Designing a nanobody against a cyanobacterial plasmid stabilization protein

The chemical problem at this site is that acidic side chains sit right beside greasy ones, across a mostly helical surface bordered by a strand. A binder covering such a patch displaces water from both, and stripping water from a carboxylate is costly unless another polar partner takes its place.

The target was a plasmid stabilization system protein from Cyanophyceae, possibly a single domain of it: MTYKVLITPEAELDLEDAYNWYEQQIMGLGSEFIRVVDASFSAIQRNLFACPNIHQQVRKKLIRKFPYGLLYIIDDVRRYRVFGL

The starting nanobody was: QVQLVESGGGLVQAGDSLRLSCAASGRTFRIYNLGWFRQAPGKERERVASISPDASSTDYADSVKGRFTISRDNAKRTLYLQMNTLKPEDTAVYYCAAFMVASPGYWGQGTQVTVSS

All structures and binding changes here were computed, and none was observed experimentally. Numbering runs sequentially along each chain, without an antibody scheme, and residues belong to the binder unless marked as the target's.

At the start, CDR1 lay along the helix carrying target E12, L15, E16 and Y19, CDR2 reached target S31, and CDR3 rested against target D38, F41 and S42. Each variant was made from the running best, and its changes were kept only if it came out ahead.

With T28→Y and R30→N, the model suggested the binder might well hold the target just as before. In CDR1, T28 had hydrogen bonded to target E12; tyrosine gave that up but added contact with target L13. N30 settled against target Y19, which arginine had only grazed, and R27 gained a salt bridge to target E16. The gains and losses may have cancelled.

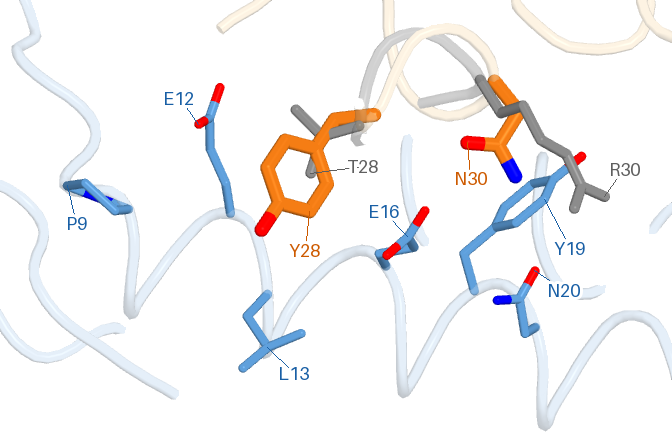
T28→Y and R30→N near target E12, L13, E16, Y19 and N20, with old side chains gray, new ones orange and target residues blue. Throughout, dashed lines are the polar contacts of just the one model drawn; the text goes by what most predictions agree on, which may be fewer bonds.

With R30→K and A102→R, the binder likely ranked alongside the running best. K30 leaned on target Y19 and hydrogen bonded to target N20. In CDR3, A102 had touched target F41 and S42 and bonded through its backbone to target D38, whereas arginine found no lasting partner. Better CDR1 contacts could have offset that loss.

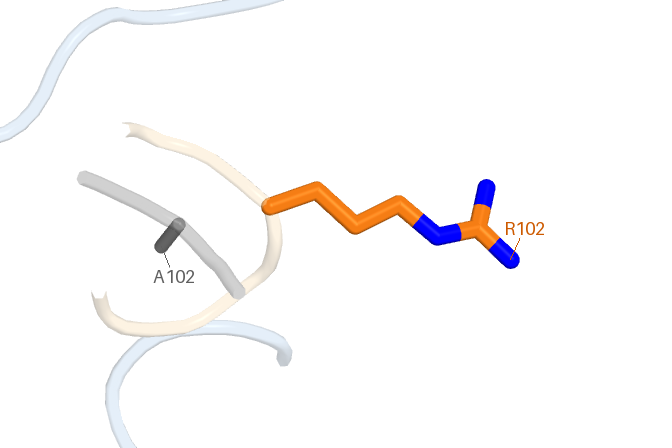
A102→R, with the old binder laid onto the new pose and no target residue close enough to draw.

In the modelling, Y32→R with A102→V appeared to compromise binding severely. Y32, in CDR1, had lain against target E12 and hydrogen bonded to it. Arginine might seem a natural partner for glutamate, but the variant could not be placed reliably on the target. Either the loss of the ring or a branched valine crowding target F41 could have been responsible.

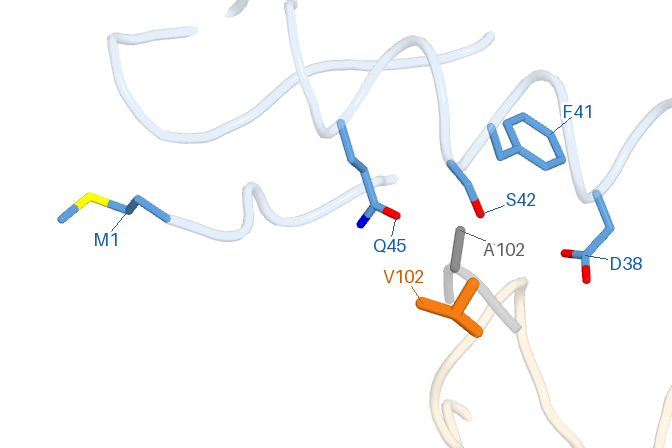
A102→V near target D38, F41, S42 and Q45.

After Y106→I, the predicted affinity was lower. This CDR3 tyrosine had also hydrogen bonded to target E12, which an isoleucine side chain cannot do. With no dependable model of the complex, I could not tell whether that bond mattered or the ring had been supporting the loop.

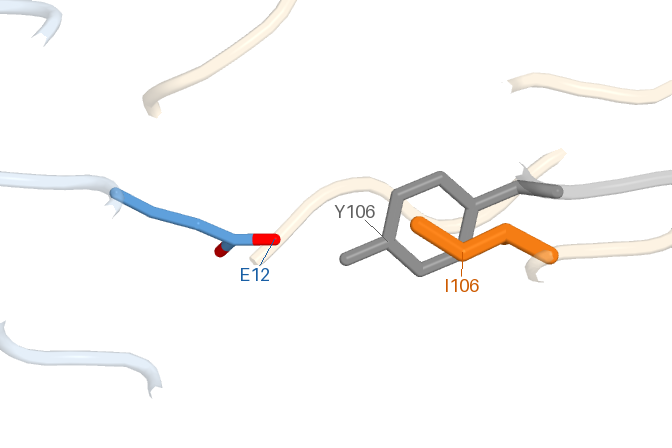
Y106→I beside target E12.

Following M100→F and V101→E, the binder was expected to grip the target more tightly, and this became the running best. M100 in CDR3 had touched target D38 and F41; phenylalanine kept those and also reached target I7 and I34. A broad ring plausibly filled this hydrophobic patch better. E101 retained valine's backbone hydrogen bond to target D38, an interaction that needs no particular side chain. The contacts pointed toward F100, although neither change was tested alone.

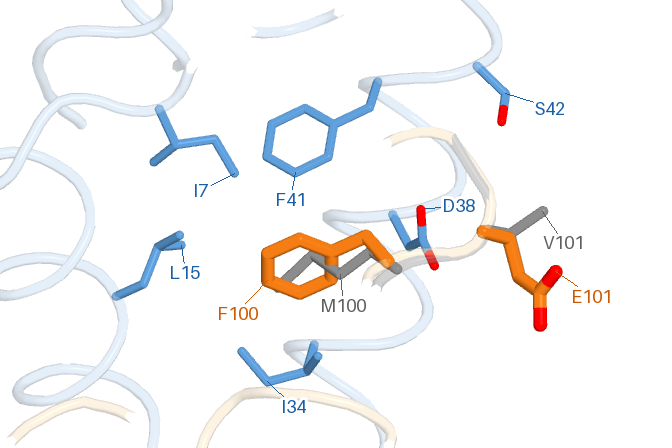
M100→F and V101→E among target I7, L15, I34, D38, F41 and S42.

With R30→K and Y32→D, the prediction was that the binder might well bind far less avidly, and its position on the target became uncertain. R30 had made only glancing contact, and lysine had been tolerated there earlier. Suspicion therefore fell on D32, which replaced a hydrogen bond donor to target E12 with a like charge.

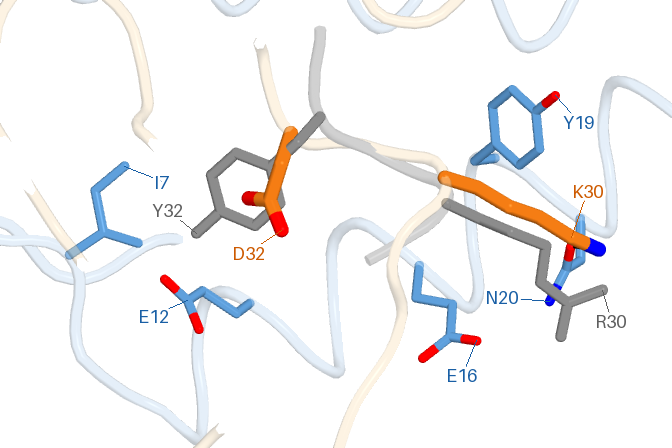
R30→K and Y32→D near target E12, E16, Y19 and N20.

With F100→N, the binder likely ranked far below the running best. No trustworthy pose emerged. The ring had spanned target I7, I34 and F41, and a short polar amide would probably leave that greasy surface poorly covered.

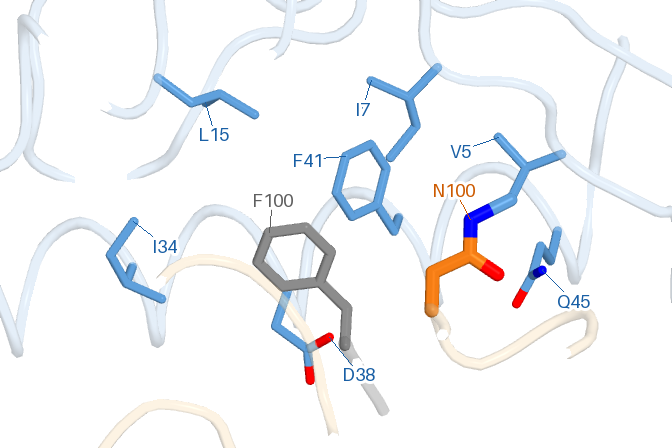
F100→N among target I7, L15, I34, D38 and F41.

By the calculation, S57→Y appeared to be neutral. This CDR2 serine had no persistent contact, and tyrosine merely brushed target R35, apparently too far out on the rim for its ring to help.

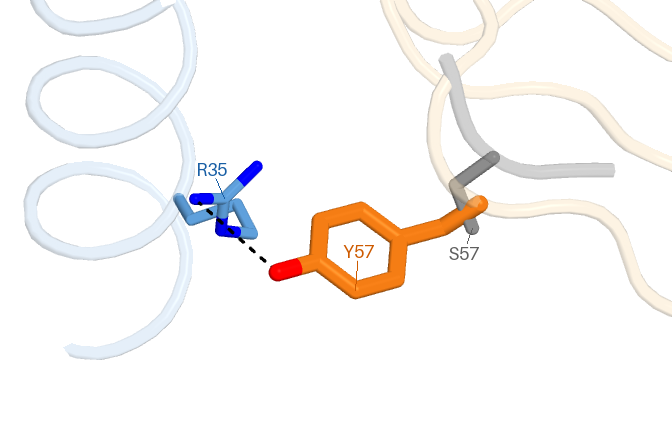
S57→Y near target R35.

After F100→Q, the computed affinity was much lower, with no convincing placement on the target. Glutamine is closer in length to the original methionine than asparagine is, so reach alone seemed insufficient. The patch around target I7, I34 and F41 apparently needed a nonpolar partner.

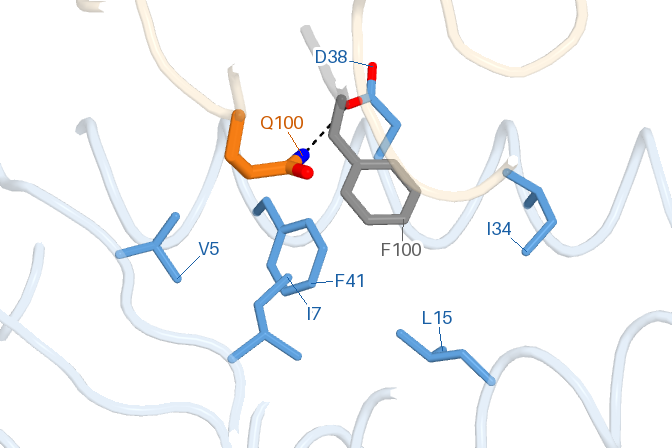
F100→Q among target I7, L15, I34, D38 and F41.

Following R27→N and A102→L, the binder was predicted to hold less tightly. R27 in CDR1 had rested on target L13 and formed a salt bridge with target E16, which neutral asparagine could not reproduce. Leucine added bulk where A102 sat close to target F41, with its backbone bonded to target D38 and Q45. The pose was too uncertain to separate these explanations.

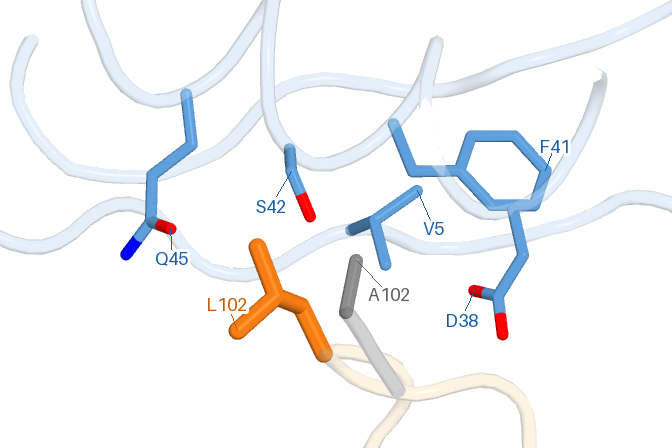
A102→L near target V5, D38, F41, S42 and Q45.

With D54→T and A102→N, the model indicated that the binder might well bind less avidly. In CDR2, threonine kept a hydrogen bond to target S31 but lost the backbone bond and close fit that aspartate had there. N102 added hydrogen bonding to target D38 while giving up target F41 and Q45. The extra polar bonds perhaps failed to repay the lost nonpolar contact, though either change could have contributed.

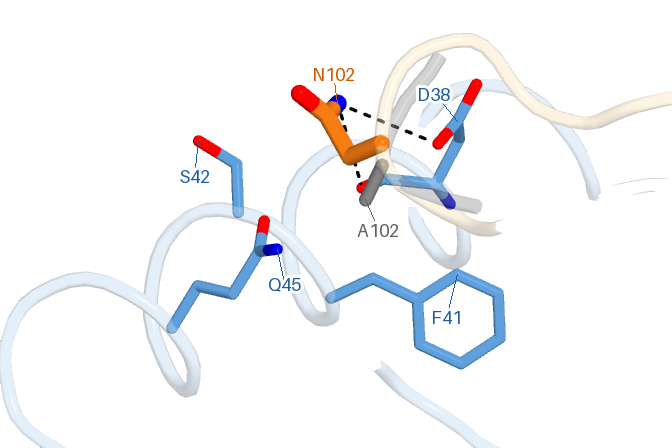
A102→N near target D38, F41, S42 and Q45.

With N33→A and P53→H, the binder likely ranked level with the running best. Alanine gave up a faint CDR1 contact with target D38. In CDR2, P53 had touched target Y19, while histidine instead met target I34 and hydrogen bonded to target S31. D54 gained a salt bridge to target R35, but I31 lost target Y19 and F100 lost target I34, so it looked like an even trade.

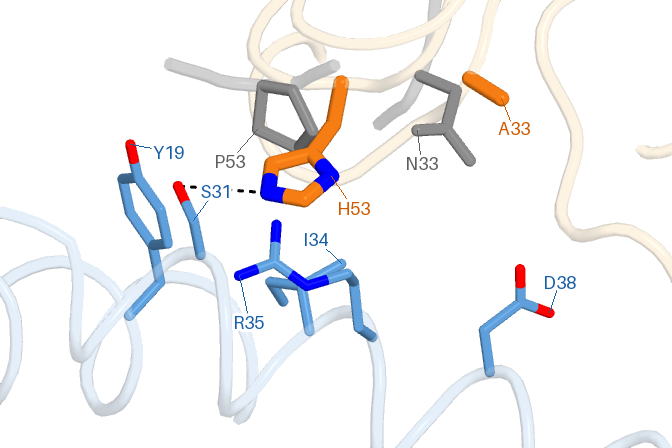
P53→H and N33→A near target Y19, S31, I34, R35 and D38.

In the modelling, P104→E appeared to boost binding, and it joined the running best. The CDR3 proline had no stable contact, whereas glutamate lay against target K4 on the strand. Their opposite charges may have helped, although no salt bridge was modelled. A102 also exchanged its backbone bond to target D38 for a backbone-to-backbone bond with target V5, suggesting that removing proline let the loop settle against the strand.

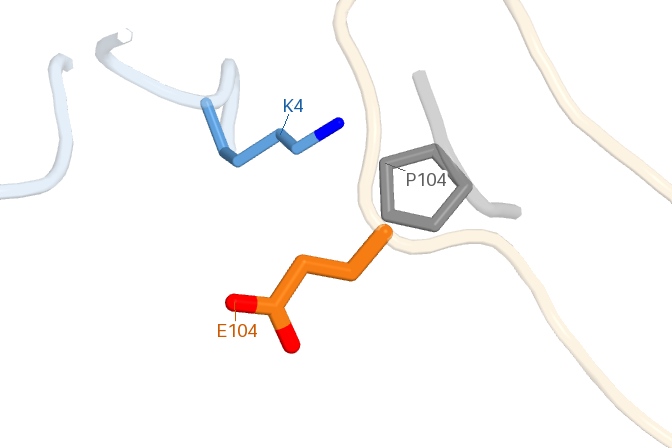
P104→E beside target K4.

After S56→G and S103→G, the predicted affinity was lower. Position 56 in CDR2 lost a marginal contact with target R35, while position 103 in CDR3 still skimmed target K4 and V5. The contacts did not explain the drop; glycine may have made the loops floppier and costlier to order.

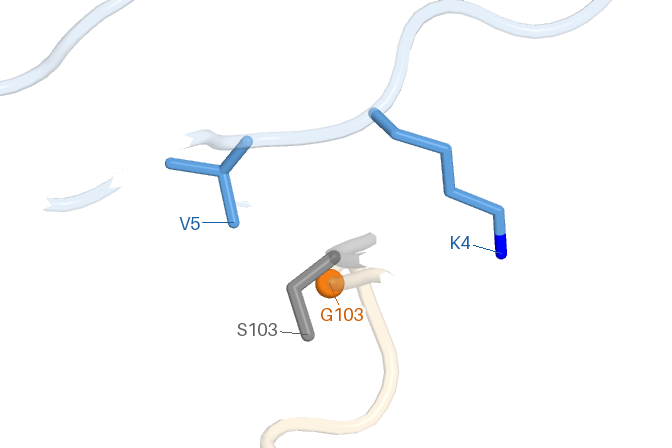
S103→G near target K4 and V5.

Following S57→Y, now on the background carrying E104, the binder was expected to hold as tightly as the running best. Neither serine nor tyrosine engaged the target consistently, which fitted a position outside the working interface.

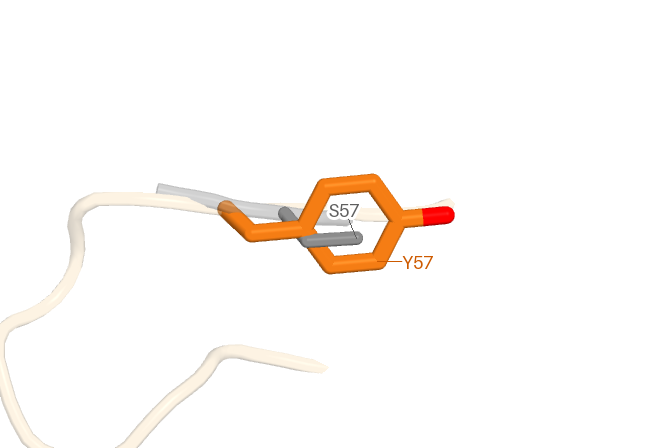
S57→Y, with no target residue close enough to draw.

With I31→L and D54→G, the prediction was that the binder might well bind more avidly, and both changes were kept. In CDR1, leucine touched the same target residues as isoleucine: L15, E16, Y19 and I34. Glycine surrendered the salt bridge to target R35 and only grazed target S31. Elsewhere, R30 traded contact with target Y19 for a hydrogen bond to target N20, and Y106 lost its bond to target E12. These contacts offered no clear reason for the gain. A better fit of leucine or a more relaxed CDR2 turn were both possible.

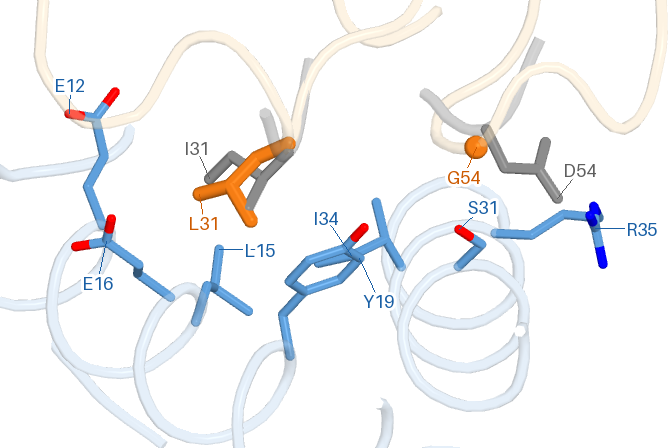
I31→L and D54→G near target L15, E16, Y19, S31, I34 and R35.

With Y32→T and E104→R, the binder likely ranked far below the running best, and no reliable complex was obtained. Threonine was probably too short to reach target E12 as tyrosine had, while arginine put a positive charge beside target K4. Either could have done the damage.

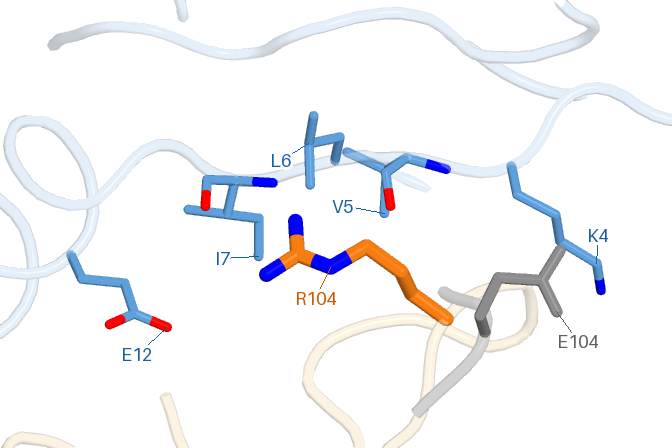
E104→R near target K4, V5, L6 and I7, with the variant laid onto the earlier design's pose.

The overall best therefore carried I31→L, D54→G, M100→F, V101→E and P104→E. It was predicted to bind far better than the starting nanobody, with moderate confidence in the modelled interface.

Its sequence was: QVQLVESGGGLVQAGDSLRLSCAASGRTFRLYNLGWFRQAPGKERERVASISPGASSTDYADSVKGRFTISRDNAKRTLYLQMNTLKPEDTAVYYCAAFFEASEGYWGQGTQVTVSS

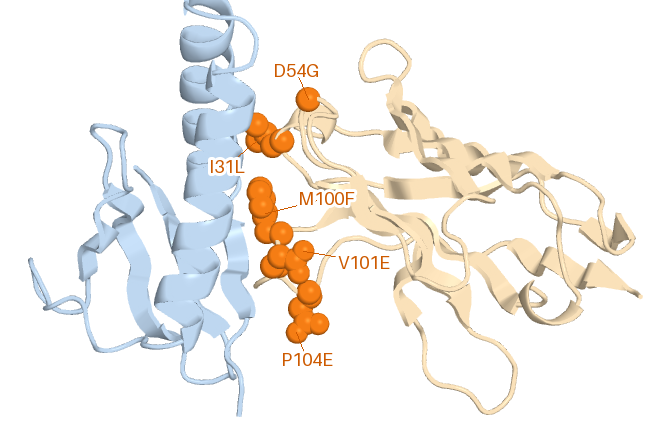
The final complex, with the target pale blue, the binder pale orange and side chains that differ from the start as orange spheres.

Taken together, the predictions favored a large nonpolar side chain at position 100, with phenylalanine covering target I7, I34 and F41, and an aliphatic one at 31 against target L15, Y19 and I34. Around these, they favored polar partners for the target's acids: T28 and Y32 for E12, R27 for E16, and N33 and the backbone of 101 for D38. Toward the strand, the preferred arrangement was glutamate at 104 beside target K4 and a small alanine at 102, its backbone paired with target V5.

The clearest things to avoid were polar amides at 100 and isoleucine in place of Y106, even though that tyrosine's hydrogen bond did not persist. Every variant that replaced Y32 also fared very poorly, though always with a second change. Larger residues at 102 never came with a gain, and the paired glycines at 56 and 103 were unfavorable. Positions 30 and 57 looked tolerant, and the salt bridge from 54 looked dispensable.